# Designing a minibinder against bacterial inosine-5'-monophosphate dehydrogenase

The binder covers a mixed surface on bacterial inosine-5'-monophosphate dehydrogenase: helices rich in leucine and isoleucine, bordered by loops that offer histidines and exposed backbone.

Target sequence: MKHLDPISHVMTANMKTVQISQKMSEVLRVLAENQIHHVPVVDGQRLTGMISTTDIIRLNITLSNADEWSIEKVMKKNLVTIEINETVRKAAQLLSDGIFHSLPVIDRDRHLVGIITSTDLIRYLAKLC

Starting binder, an 85-residue helical protein: SLERQRRNYELAREALRVLIEALESRDMPPARRRRVARFALRVVRRLESGDLAGWLDEVEEEVADDPELRRYYERFKREMERLAQ

All structures and binding changes here are computational predictions, not observations. Each variant is compared with the parent, the best design so far. Edited residues always belong to the binder.

## Around the rim

What happens with Tyr9 to Arg and Leu83 to Ala? Tyr9 rests on target Ile99 and His101, and Leu83, in helix 4, on target Leu28, Arg29, Ala32 and Leu63. Predicted affinity falls, and no reliable pose emerges. Either edit may remove useful packing.

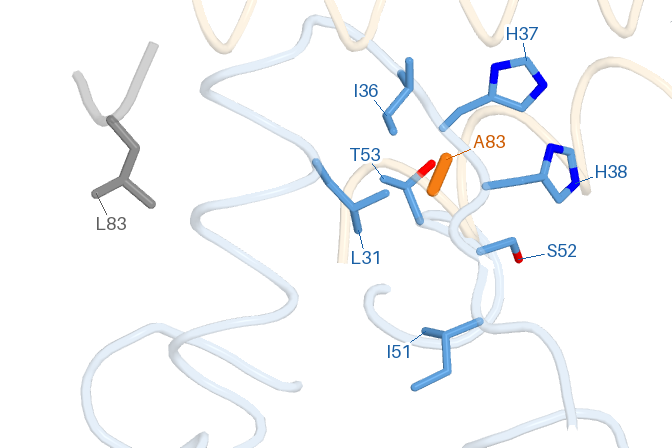
Leu83 to Ala, overlaid on the parent's pose near target Leu31, Ile36 and His37, with the old side chain gray, the new orange and target residues blue. Dashes in these pictures mark polar contacts in a single prediction; some don't hold up in repeat predictions, and the text doesn't count them.

Is there room for Ala37 to Met in helix 2, where alanine grazes target Ala126 and Cys129? Predicted affinity is lower, and the placement is uncertain. Methionine may be too long for the gap.

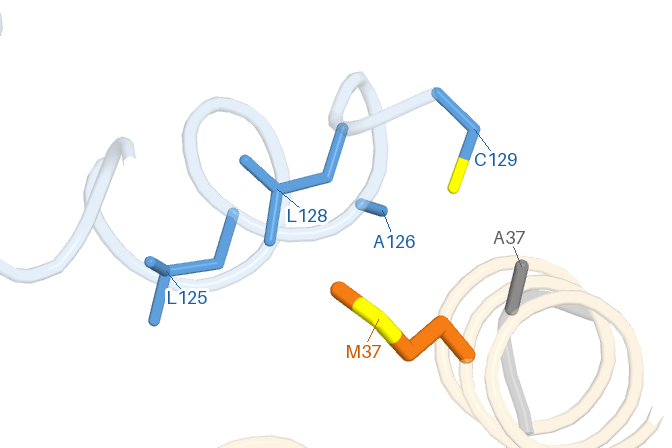
Ala37 to Met beside target Leu125, Ala126, Leu128 and Cys129.

Can Arg32 to Gln matter, when this helix 2 arginine has no lasting target contact? Predicted affinity rises sharply, and the variant becomes the parent. Glutamine makes no lasting contact either, but the binder shifts: Leu2, Tyr9 and Leu16 gain target Ile57, His38 and Ser118, respectively, while some other contacts lapse. Local contacts do not explain the gain.

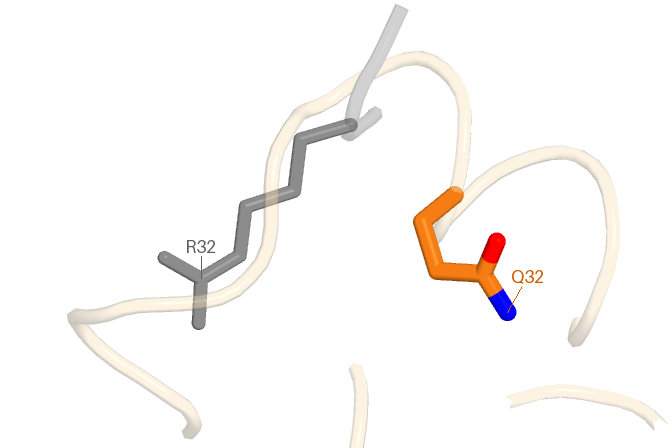
Arg32 to Gln, with no target residue close enough to draw.

## Along the target's last helix

What about Glu3 to Gln with Leu19 to Trp? Glu3 has no steady partner, whereas Leu19 nestles against target Ile122, Leu125 and Ala126. The predicted effect is strongly negative, with no dependable pose. The bulky indole is the likelier cause, though it is not tested alone.

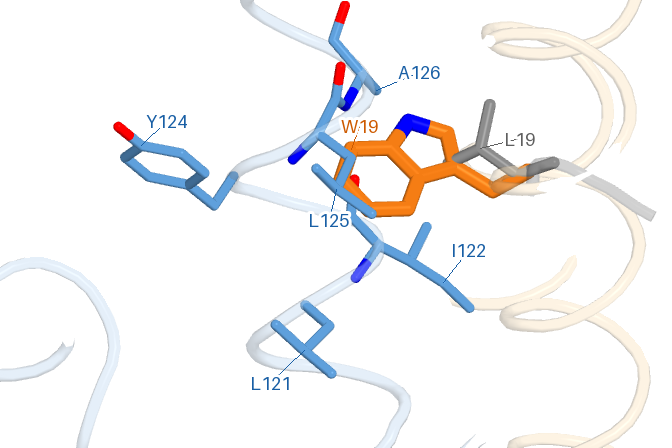
Leu19 to Trp, overlaid on the parent's pose by target Ile122, Leu125 and Ala126.

How do Gln5 to Arg and Leu41 to Arg fare? Gln5 brushes target His37 and Thr53; Leu41 lies against target Ile122, Arg123 and Ala126. Predicted affinity is essentially unchanged, so the parent stays. Arg5 finds no steady partner and Arg41 only skims target Ala126, but the pose shifts, and new helix 1 contacts may compensate.

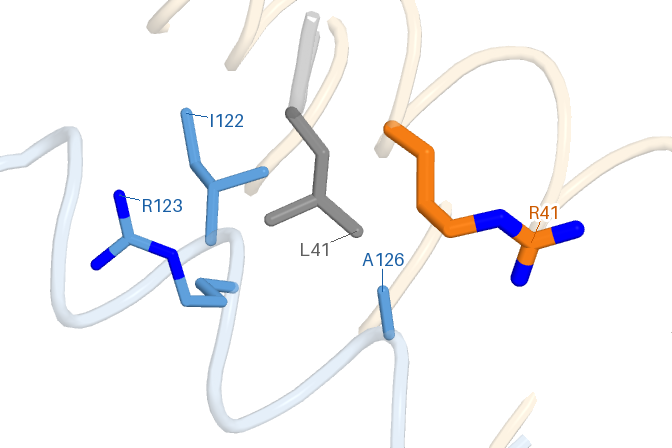
Leu41 to Arg near target Ile122, Arg123 and Ala126.

Suppose Gln5 to Arg comes instead with Tyr9 to Val and Glu48 to Arg? Tyr9 touches target His37, His38 and His101, and Glu48 forms a salt bridge with target Arg123. Predicted affinity falls steeply, and the pose is unresolved. Replacing the bridge with like charges probably hurts, as may the lost ring.

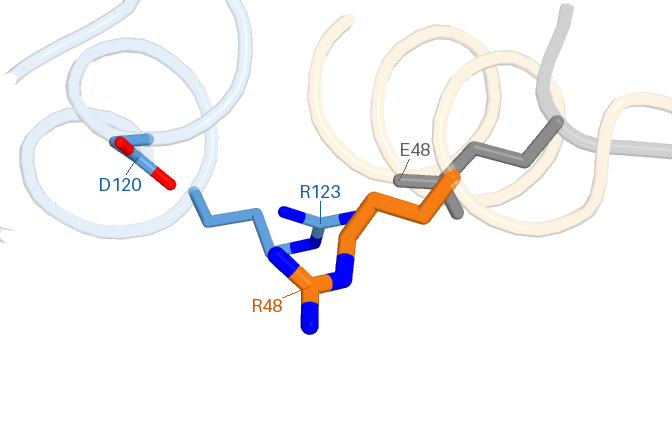
Glu48 to Arg, overlaid on the parent's pose near target Asp120 and Arg123.

Does the interface accept Leu16 to Ile, Leu19 to Val and Val44 to Thr? All three original residues meet target Ile122; Leu16 also contacts target Ser118 and Leu121, Leu19 target Leu125 and Ala126, and Val44 target Thr119. Predicted affinity is much lower. Ile16 adds contacts and Thr44 keeps its partners, but Val19 reaches only target Leu125. Glu48 loses its bridge, and binder Arg45 approaches the like-charged target Arg123. Both packing and charge pairing plausibly suffer.

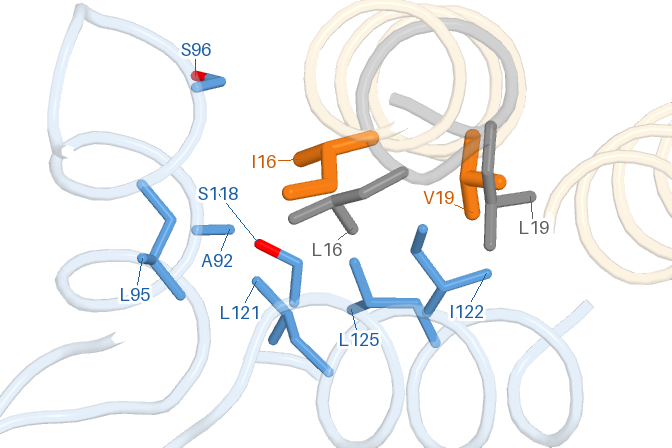
Leu16 to Ile and Leu19 to Val facing target Leu95, Leu121, Ile122 and Leu125.

What follows from Arg33 to Glu and Glu48 to Asp? Arg33 leans on target Cys129, while Glu48 pairs with target Arg123. The predicted effect is large and negative, and no convincing pose remains. Aspartate may be too short for the bridge, but the charge reversal at 33 could also be responsible.

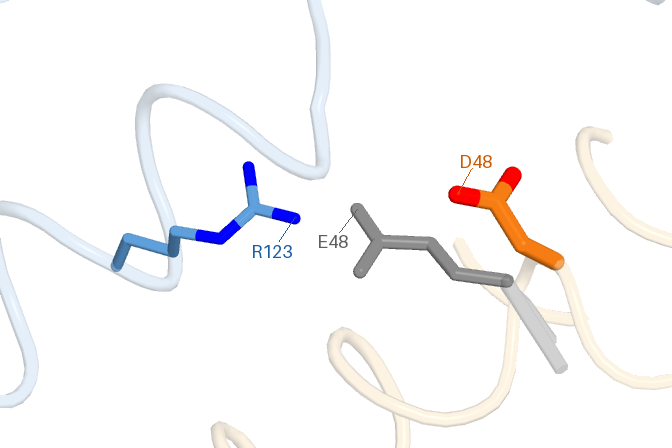
Glu48 to Asp, overlaid on the parent's pose beside target Arg123.

## Helix 1 and the target's loops

Would Gln5 to Glu suit a position that lightly touches target His37 and Thr53? Predicted affinity falls. Glu5 settles against His37, but Tyr9 loses target His38 and Leu16 loses target Ser118. The added charge may disturb how the helix sits.

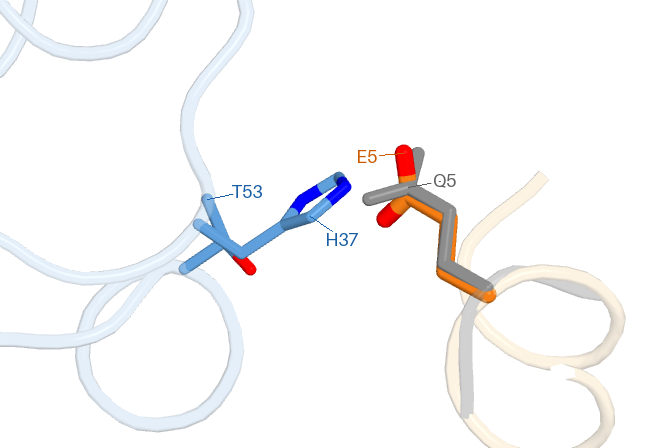
Gln5 to Glu near target His37 and Thr53, with the parent overlaid on the new pose.

How about Arg13 to Gln and Arg17 to Lys? These arginines hydrogen-bond to the target backbone at Gly98 and Ser96, respectively. Predicted affinity is higher, and both edits are kept. Lys17 only grazes target Ser96, but Gln13 bonds to target His101 and the backbone of Leu95 and Phe100. Its amide, both donor and acceptor, probably suits this loop.

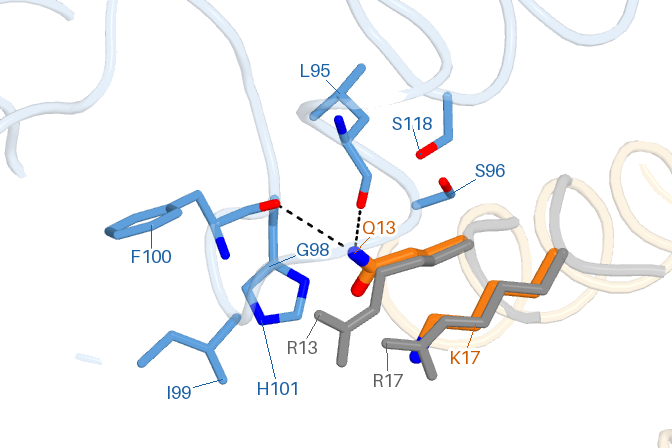
Arg13 to Gln and Arg17 to Lys by target Leu95, Ser96, Phe100 and His101.

What do Gln5 to His and Val44 to His do? In this parent, Gln5 bonds to the backbone of target Leu31 and Ile36 and touches Gln35; Val44 sits on target Thr119 and Ile122. The predicted effect is negative. His44 adds a hydrogen bond to Thr119, but His5 merely brushes target Thr54, and the shifted binder loses contacts at Leu2, Glu3 and Arg6. Those losses may outweigh the new bond.

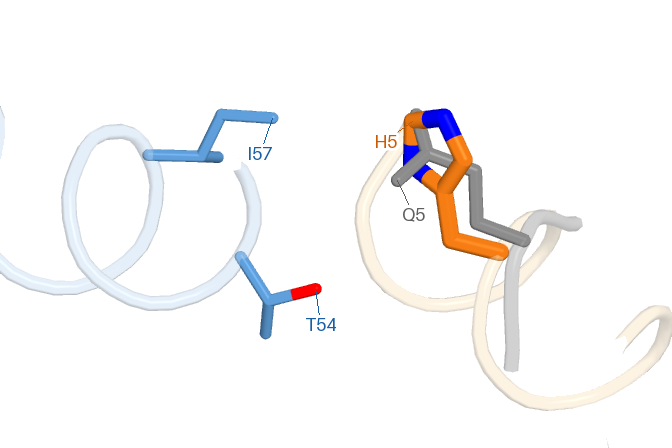
Gln5 to His near target Thr54 and Ile57, with the parent overlaid on the new pose.

And Gln5 to Glu, now that the glutamine makes those backbone bonds? Predicted affinity falls a long way. The pose moves, Glu5 just reaches target His101, and Leu2, Glu3 and Arg6 again lose contacts. Glutamate cannot donate hydrogen bonds as glutamine does, and its charge may be costly to bury.

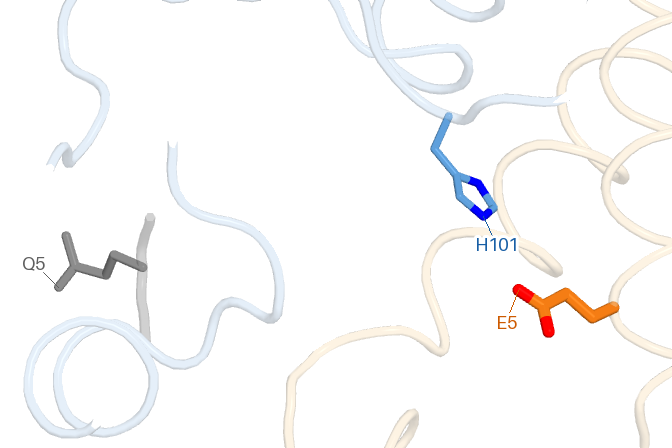
Gln5 to Glu near target His101, with the parent overlaid on the new pose.

What if Gln5 to Leu, Tyr9 to Ala and Val44 to Phe come together? Gln5 and Val44 hold the contacts just described, and Tyr9 spans target His37, His38, His101 and Ser102, bonding to the backbone of the last two. Predicted affinity rises, making this the parent. Leu5 fits against target Gln35 and Thr53, Ala9 retains His37, and Phe44 extends to target Arg123, although contacts with Ala126 and Cys129 are lost. Nonpolar packing may replace the hydrogen bonds, but no single edit can be credited.

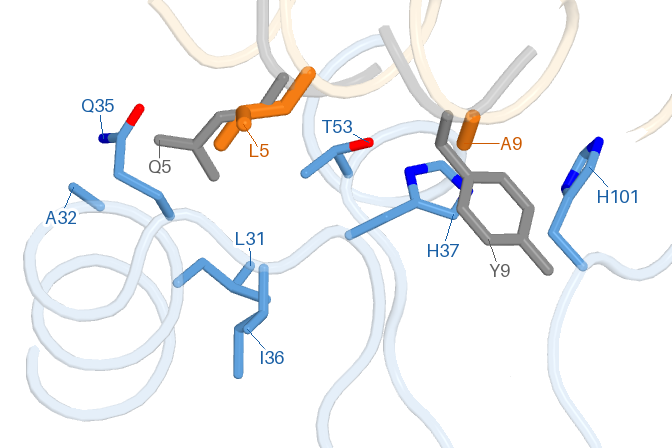
Gln5 to Leu and Tyr9 to Ala among target Gln35, His37, Thr53 and His101.

## Across helices 1 and 2

Where do Lys17 to Arg and Phe44 to Val lead? Lys17 skims target Ser96 and Gly98; Phe44 covers target Thr119, Ile122 and Arg123. The predicted effect is positive, and both reversions carry forward. Arg17 bonds to the backbone of Ser96 and Gly98, Val44 keeps Thr119 and Ile122, and contacts with target Ala126 and Cys129 return. Arginine's extra donors may help, and the previous gain apparently does not require phenylalanine.

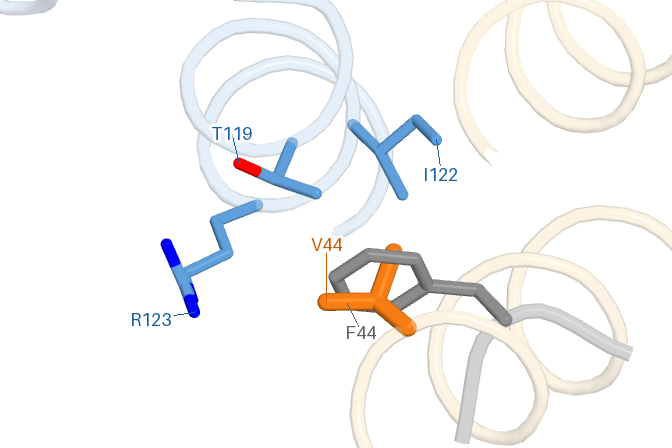
Phe44 to Val against target Thr119, Ile122 and Arg123.

Is there space for Leu5 to Tyr and Ala9 to Val? Leu5 contacts target Gln35 and Thr53, and Ala9 target His37 and His101. Predicted affinity is far lower. The binder shifts, both new residues touch only His101, Tyr5 faintly, and Leu2 and Glu3 lose contacts. The added bulk may push helix 1 away.

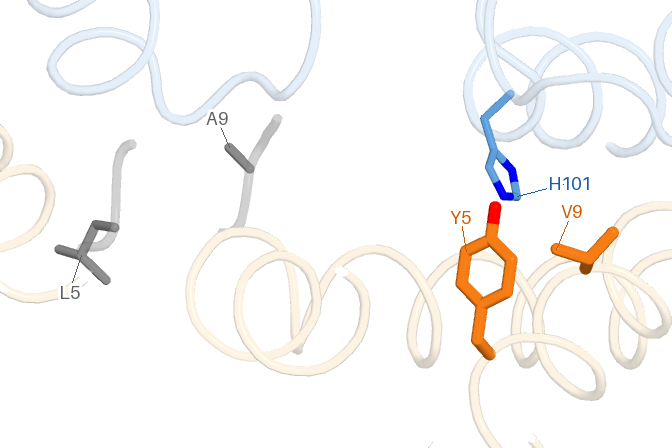
Leu5 to Tyr and Ala9 to Val near target His101, with the parent overlaid on the new pose.

What comes of Ala9 to Tyr with Glu10 to Ala? Both original residues touch target His101, and Ala9 also meets target His37. Predicted affinity falls markedly. Tyr9 keeps only His101, Ala10 has no steady partner, and Leu2 leaves target Thr53, Ile56 and Ile57. Tyrosine serves in earlier parents, so it may fit poorly beside Leu5, or Glu10 may matter.

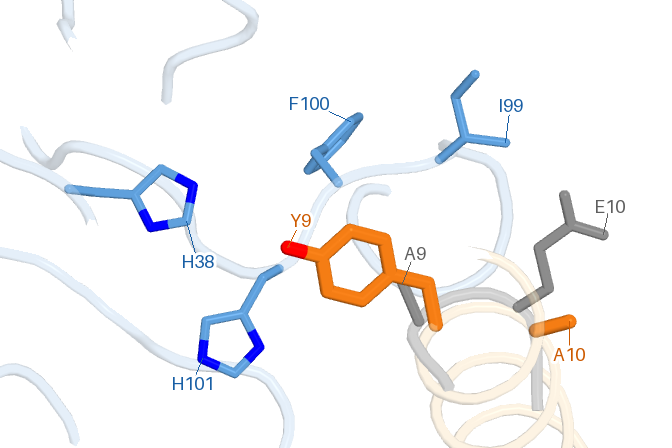
Ala9 to Tyr and Glu10 to Ala by target His38, Phe100 and His101, with the parent overlaid on the new pose.

## What the target wants

The best design is the variant that restores Arg17 and Val44: SLERLRRNAELAQEALRVLIEALESRDMPPAQRRRVARFALRVVRRLESGDLAGWLDEVEEEVADDPELRRYYERFKREMERLAQ

It differs from the start by Gln5 to Leu, Tyr9 to Ala, Arg13 to Gln and Arg32 to Gln. Its predicted affinity is much higher, and its interface is confidently modelled.

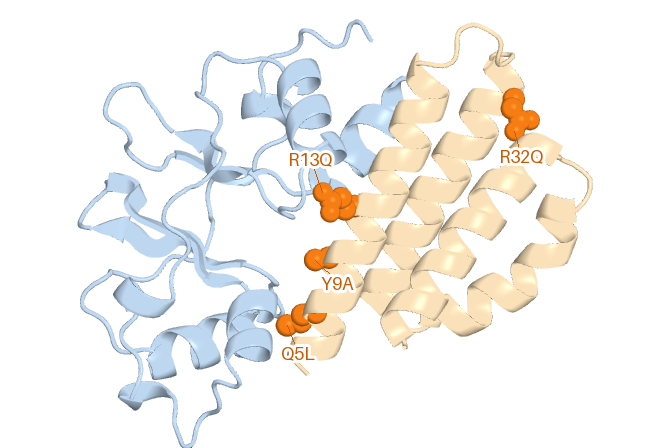
The final complex, with the target pale blue, the binder pale orange and side chains that differ from the start as orange spheres.

The predictions favor an interface carried by helices 1 and 2. Binder Leu16, Leu19 and Val44 supply medium-sized nonpolar side chains around target Ile122, while Glu48 has the charge and reach for target Arg123. Gln13 and Arg17 offer hydrogen bonds to the target backbone from Leu95 to Phe100. Leu5 paired with a small Ala9 suits the surface around target Gln35, His37 and Thr53, with Leu2 against Ile56 and Ile57. Glutamine is preferred to arginine at 32, despite making no steady contact.

The predictions argue against glutamate at 5 and methionine at 37. Less certainly, because these edits come in combinations, they discourage resizing Leu19, shortening or reversing the charge of Glu48, and adding bulk to the Leu5 and Ala9 pair.